Nanobody variants against DNA polymerase III subunit gamma/tau

An aspartate projects from a helix in the middle of this binding site, a negative charge with hydrophobic side chains on one flank and histidines on the other. It belongs to DNA polymerase III subunit gamma/tau from Weeksellaceae, part of the bacterial DNA replication machinery. All structures and binding effects described here are computed, not measured, and may be mistaken.

Target sequence: MPNSHFTETDLQTEWKWFLDQIQQKDIVIYNAISGFKVHKEDEDLIRIFYPSDTAKSEFDKVSHDFLNHFRHKVHNYRFRVEYKMDAVNLKKEIVTKRSLFEKYVQINPVLKELDDLFKLDLS

Starting nanobody sequence: EVQLVESGGGVVQPGGSLRLSCAASGFTFSDYEMSWVRQAPGKGPEWVSRILQTGIFTYYADSVKGRFTISRDNSKNTLYLQMNSLRPEDTALYYCARWDNEDGSFDSSSQGTLVTVSS

Backbone model:
Amino acid sequence: MPNSHFTETDLQTEWKWFLDQIQQKDIVIYNAISGFKVHKEDEDLIRIFYPSDTAKSEFDKVSHDFLNHFRHKVHNYRFRVEYKMDAVNLKKEIVTKRSLFEKYVQINPVLKELDDLFKLDLS
Amino acid sequence: EVQLVESGGGVVQPGGSLRLSCAASGFTFSDYEMSWVRQAPGKGPEWVSRILQTGIFTYYADSVKGRFTISRDNSKNTLYLQMNSLRPEDTALYYCARWDNEDGSFDSSSQGTLVTVSS
């Protein structure tokens, strides 16, 4: 029974590929799982961090597909998988008008001056 | 008891099409990756295609890409292989097989259905 070595890079490459495939085929599942973190924790252990039980339920619909894809890719059928909820660290970054604006202000200080003027009118 | 029963084989001219079916019973079909394998006369087995548990992901041997399509209907416990643009070299005994992830091997297969491509 094959138990070939695999790396963190192998795992990240195949996770990204899987997300791209899911995005094209089921946007609802993609939106639920795109924020998951997948890590090699030990020679025989992959840990998958998820933000909520609802998101995990969506992943459960396709989890065997990902794992079988990865098993074949790396020729390892003996690794174990653990799931751990991490609602605090896995919140998706919310890109807001304010967040995007703050990035532009660091590049162009004139925008800060304009923002200060418009906050008096808009806030 | 695991049972895999295939059908749809026969004789067809080059360029023709056939659709193979594989009916599964005795296990939870949707939990398993499935494959089609073929064995030409006097040759060893050749893996043709596999399909993962949901049916979303499919994989093909280079010799059949673009001509064959694997699919599954988990509500009917049935695996399919649509074979188009058939060639004489596709002549073989075709069988379906179940993959066991814990053993990393095929653990069950059907008896096979003969596909003959000749003019």

Residues are numbered sequentially along each chain, not by an antibody scheme. The aspartate is the target's Asp65, and in the starting model the nanobody's CDR2 loop surrounds it with Leu52, Gln53, Thr54 and Phe57. Further along the same helix, the target's His72 meets the binder's Glu33, Arg50 and Trp99. Each variant is made from the current lead and compared with it, beginning with the starting design.

The first substitution is Asn101Leu, in the binder's CDR3, and it comes out behind in the prediction. Asn101 hydrogen-bonds to the target's Asn68 and rests against Arg71. Leucine is similar in size and keeps the Arg71 contact, but its side chain cannot form hydrogen bonds. The binder's Glu33 also loses its bond to Asn68, and Phe57 loses touch with the target's Ile22. Depriving Asn68 of its polar partners is a likely cost.

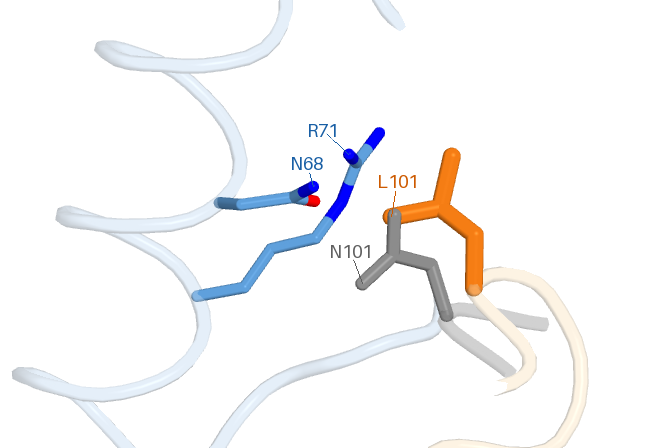
Asn101Leu, with the old side chain in gray, the new one in orange and the target's Asn68 and Arg71 in blue. Throughout, dashed lines are the polar contacts of just the one model drawn; a bond that most other predictions lack is treated as absent in the text.

With Arg50Asn, at the start of CDR2, predicted binding is greatly reduced. The long arginine side chain lies against the target's His72, whereas asparagine only grazes it. Arginine often stacks on aromatic rings, and asparagine appears too short to offer the same support.

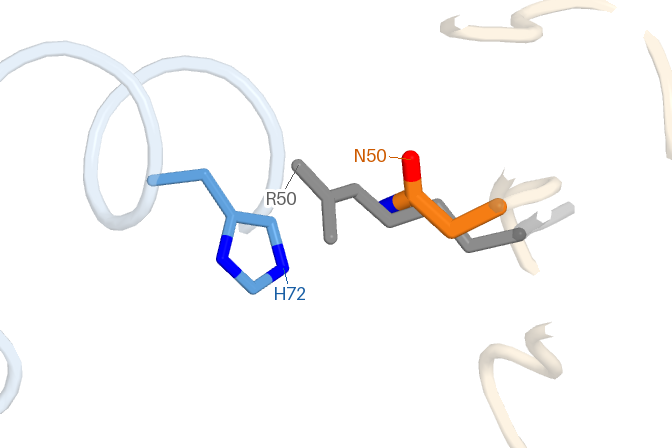
Arg50Asn beside the target's His72.

Arg50Lys, which keeps the positive charge and most of the length, comes out far behind in the prediction. No reliable bound arrangement emerges, so there are no new contacts to inspect. Charge alone seems insufficient, which suggests that the target's His72 is better served by arginine's flat guanidinium group than by lysine's compact amine.

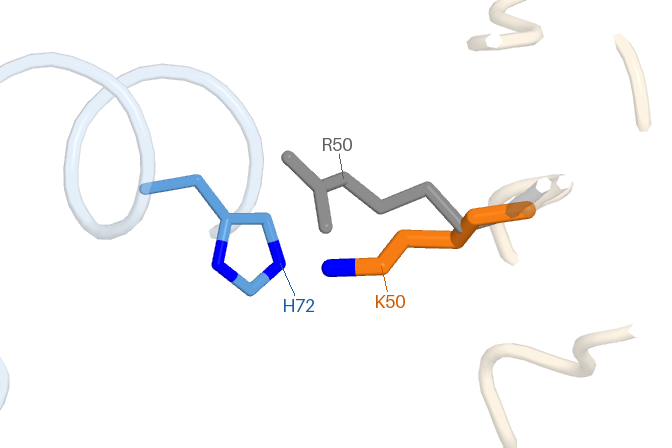
Arg50Lys beside the target's His72.

Further into CDR2, Thr54Ile sharply reduces predicted binding. Thr54 sits against the target's Val62 and Asp65, and is linked to Asp65 by both backbone and side-chain hydrogen bonding. The isoleucine variant cannot be placed on the target with confidence. Isoleucine branches as threonine does but lacks the hydroxyl, so it may leave the aspartate's carboxylate covered by hydrocarbon and short of a partner.

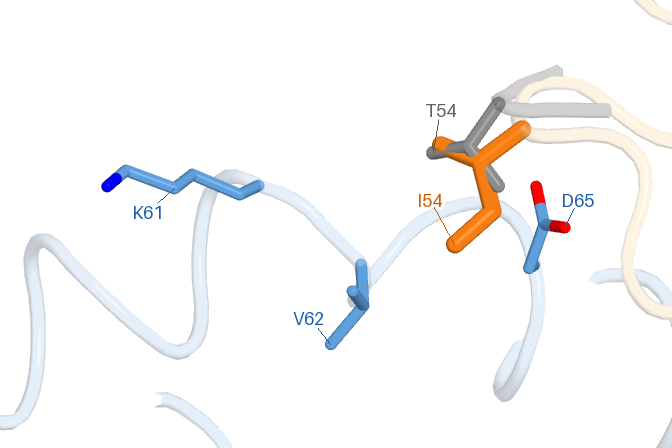
Thr54Ile with the target's Lys61, Val62 and Asp65.

Arg50Tyr puts an aromatic ring at the base of CDR2 and falls far behind in the prediction. Tyrosine could in principle stack on the target's His72, but the model finds no convincing complex. Neither an amide, an amine nor a ring stands in for arginine, whose combination of reach, flatness and charge may be what matters.

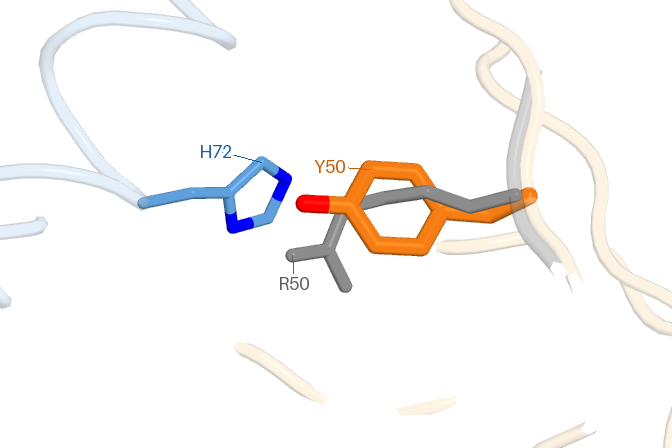
Arg50Tyr beside the target's His72.

For Thr54Tyr, predicted binding is reduced. Tyrosine keeps the contacts with the target's Val62 and Asp65, reaches Ile29 and hydrogen-bonds to Asp26, but its bonding to Asp65 now involves only the backbone. Neighbouring binder residues adjust: Leu52 meets the target's Asn68, Gly55 makes a backbone hydrogen bond to Asp65, and Ile56 touches Phe18. Meanwhile Arg50 leaves the target's His72, and Phe57 leaves Gln21 and Ile22. The added contacts apparently fail to repay these losses, a reminder to judge a bulky residue by its effect on the whole loop.

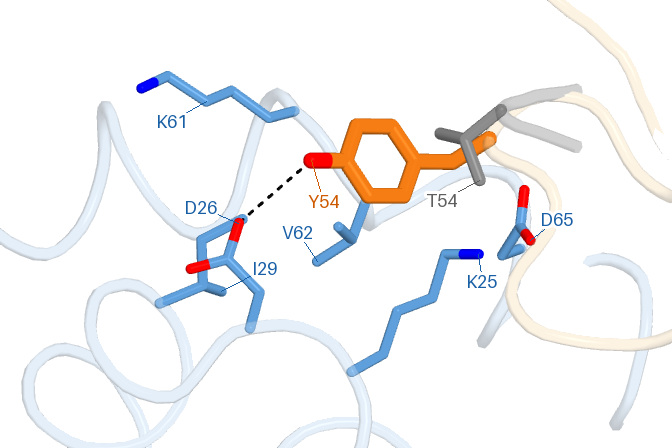
Thr54Tyr among the target's Asp26, Ile29, Val62 and Asp65.

One position earlier, Gln53Arg leaves predicted binding much reduced. Like glutamine, arginine lies against the target's His64 and keeps the backbone hydrogen bond to Asp65, but it gains no salt bridge with that aspartate. Elsewhere, the binder's Phe57 and Trp99 lose contact with the target's Ile22 and Tyr77, respectively. The local contacts do not explain so large a drop, though these losses hint at a shift in how the nanobody sits.

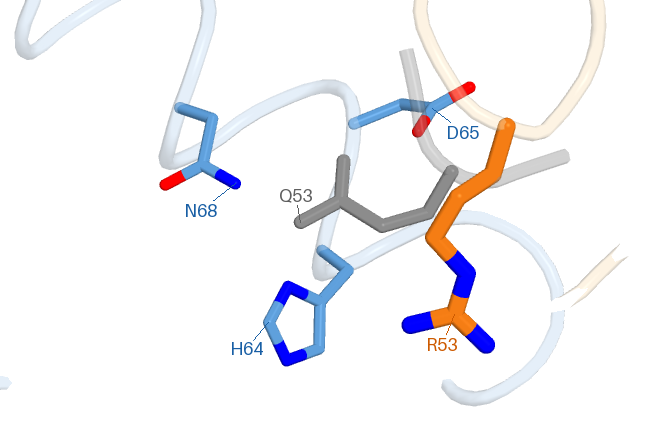
Gln53Arg near the target's His64, Asp65 and Asn68.

Leu52Tyr, also in CDR2, trails the current lead by a wide margin in the prediction. Leucine fits against the target's Asp65 and His69, and tyrosine extends that footprint to Asn68 and His72. Touching more of the target is no guarantee of a better fit. The ring may crowd an area already served by the binder's Glu33 and Arg50, although the contacts do not establish this.

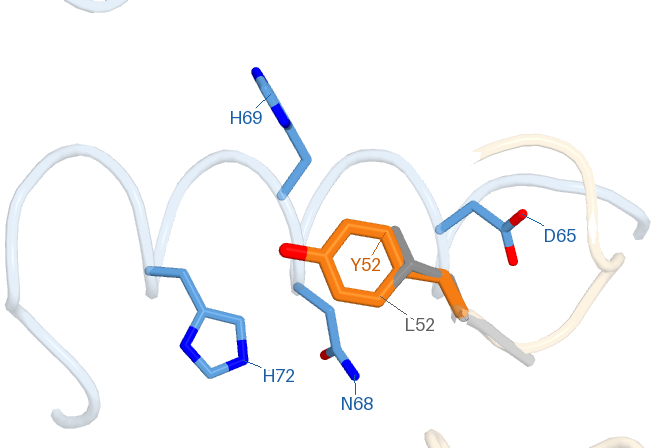
Leu52Tyr against the target's Asp65, Asn68, His69 and His72.

In CDR3, Asp103Thr improves predicted binding and becomes the current lead. Both side chains merely brush the target's Met1, so direct contacts offer no explanation. Removing a negative charge at the rim, or changing the loop's preferred shape, might be responsible.

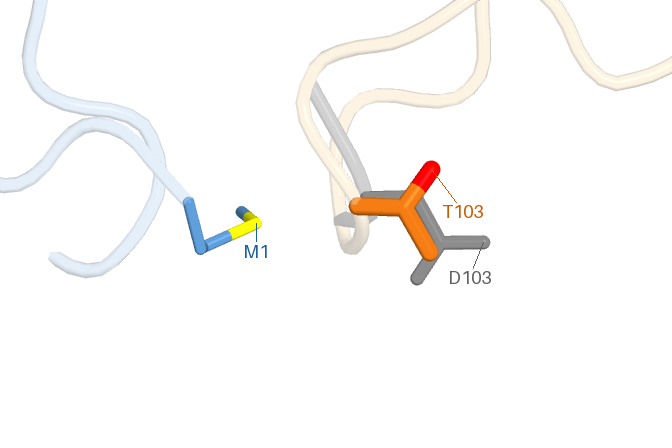
Asp103Thr near the target's Met1.

With Thr103 carried forward, the CDR2 substitution Phe57Arg comes out far behind in the prediction. Phe57 nestles among the target's Trp17, Phe18, Gln21, Ile22 and Asp65, while the arginine variant has no dependable modelled position. This patch is largely hydrophobic, and burying a charge in it is probably costly even with an aspartate close by.

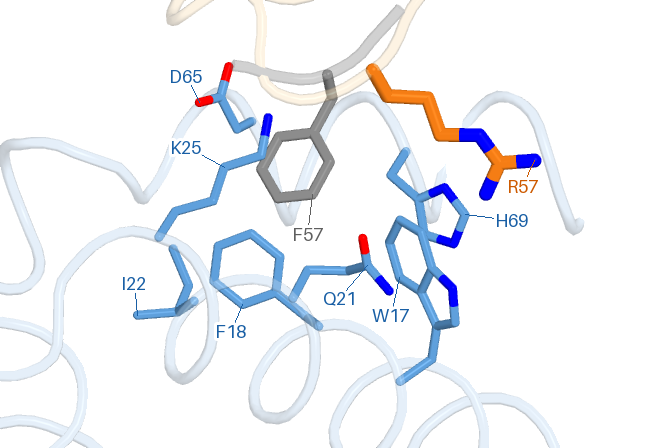
Phe57Arg among the target's Trp17, Phe18, Gln21, Ile22 and Asp65.

Arg50Lys, now made alongside Thr103, again greatly reduces predicted binding. Arginine rests on the target's His72 in the current lead, and lysine once more yields no trustworthy complex. The change in CDR3 does not appear to relax the preference for arginine.

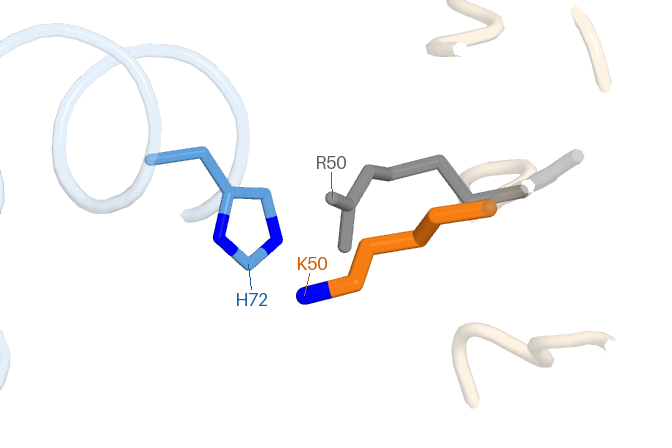
Arg50Lys and the target's His72.

Leu52Ile exchanges one isomer for another, and predicted binding drops steeply. Leucine touches the target's Asp65 and His69, but with isoleucine the nanobody's placement is too uncertain to read. Isoleucine branches closer to the backbone, which may disturb the loop or its fit against the helix. Together with the tyrosine result, this suggests that position 52 depends on shape as well as hydrophobicity.

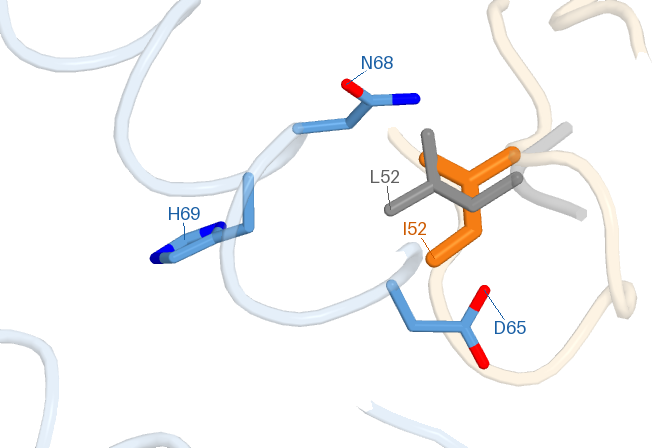
Leu52Ile with the target's Asp65, Asn68 and His69.

Gly104Ala adds a methyl group to CDR3 and comes out ahead in the prediction. Glycine only skims the target's Met1 and Tyr77, whereas alanine settles against Tyr77, a ring that the binder's Trp99 also touches. The methyl plausibly fills a small gap and may make the loop less flexible. Ala104 joins Thr103 in the current lead.

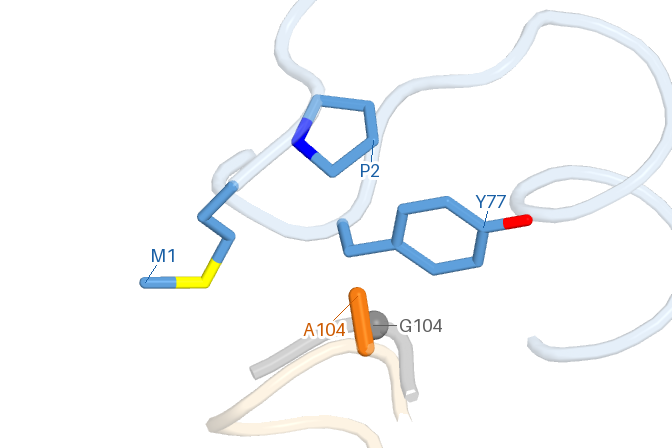
Gly104Ala near the target's Met1, Pro2 and Tyr77.

Back in CDR2, Ile56Tyr gives improved predicted binding. In the current lead, isoleucine simply leans on the target's Lys25. Tyrosine keeps that contact, reaches Ile22 and Val62, and hydrogen-bonds to Asp26. A backbone hydrogen bond to Lys25, seen in the starting model, also returns. A ring tipped with a hydroxyl seems well suited to a hydrophobic surface with an acidic edge. Tyrosine at binder position 54 reaches Asp26 too, but from position 56 it does so without costing other contacts. Tyr56 is carried forward.

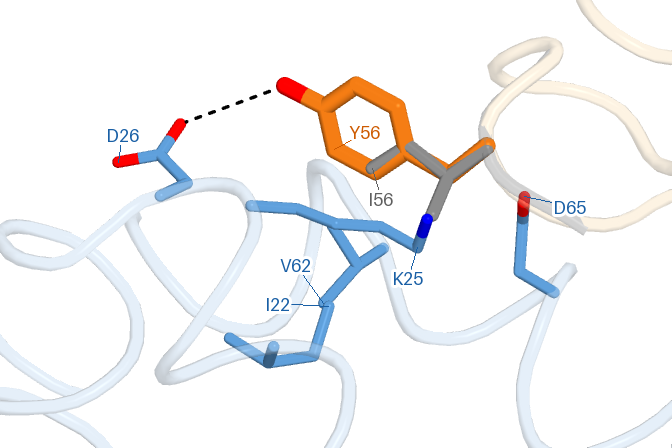
Ile56Tyr among the target's Ile22, Lys25, Asp26 and Val62.

With Phe57Leu, predicted binding is essentially unchanged, and the current lead keeps its phenylalanine. Leucine holds on to the target's Trp17, Phe18 and Gln21 but gives up Ile22 and Asp65, while the binder's Leu52 picks up the target's Asn68. Set beside the arginine result, this suggests that hydrophobic character matters more here than an aromatic ring.

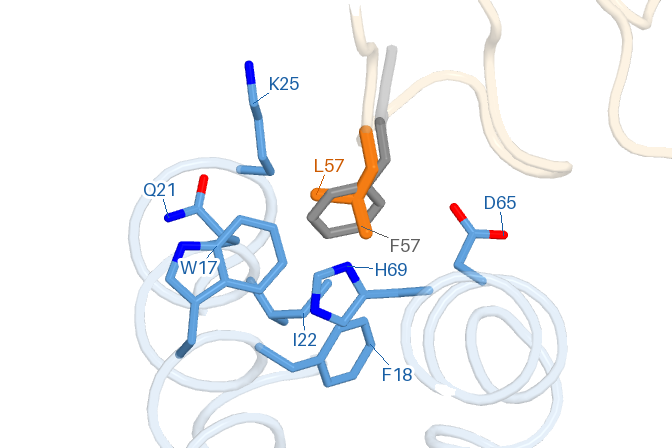
Phe57Leu among the target's Trp17, Phe18, Gln21, Ile22 and Asp65.

The best design of the series combines Ile56Tyr, Asp103Thr and Gly104Ala. It comes out far ahead of the starting nanobody in the prediction, and its interface is modelled with confidence.

Final nanobody sequence: EVQLVESGGGVVQPGGSLRLSCAASGFTFSDYEMSWVRQAPGKGPEWVSRILQTGYFTYYADSVKGRFTISRDNSKNTLYLQMNSLRPEDTALYYCARWDNETASFDSSSQGTLVTVSS

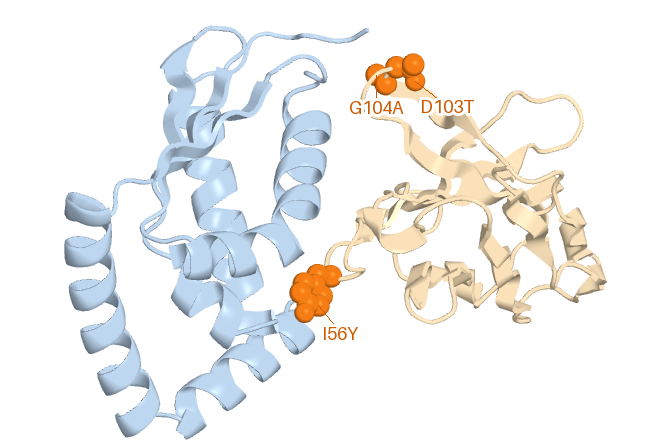
The whole final complex, with the target in pale blue, the binder in pale orange and the side chains of Tyr56, Thr103 and Ala104 as orange spheres.

The predictions favor a binder whose CDR2 fits closely around the target's Asp65, with leucine at 52, glutamine at 53 and a small hydroxyl-bearing threonine at 54. On the hydrophobic flank, they favor tyrosine at 56, spanning the target's Ile22, Val62 and Asp26, and a nonpolar residue at 57, where phenylalanine and leucine fare about equally. On the other flank, they favor arginine at 50 against the target's His72 and asparagine at 101 as a polar partner for Asn68. The binder's Glu33, Tyr59 and Trp99 also contribute modelled contacts there, though no variant tests them. At the CDR3 rim, threonine is preferred to aspartate at 103, and alanine to glycine at 104.

The predictions argue against replacing Arg50, even with lysine, and against enlarging or rebranching Leu52. They also disfavor arginine at 53 or 57, a bulky ring at 54, and purely hydrocarbon side chains at 54 or 101, where the target offers hydrogen bonds.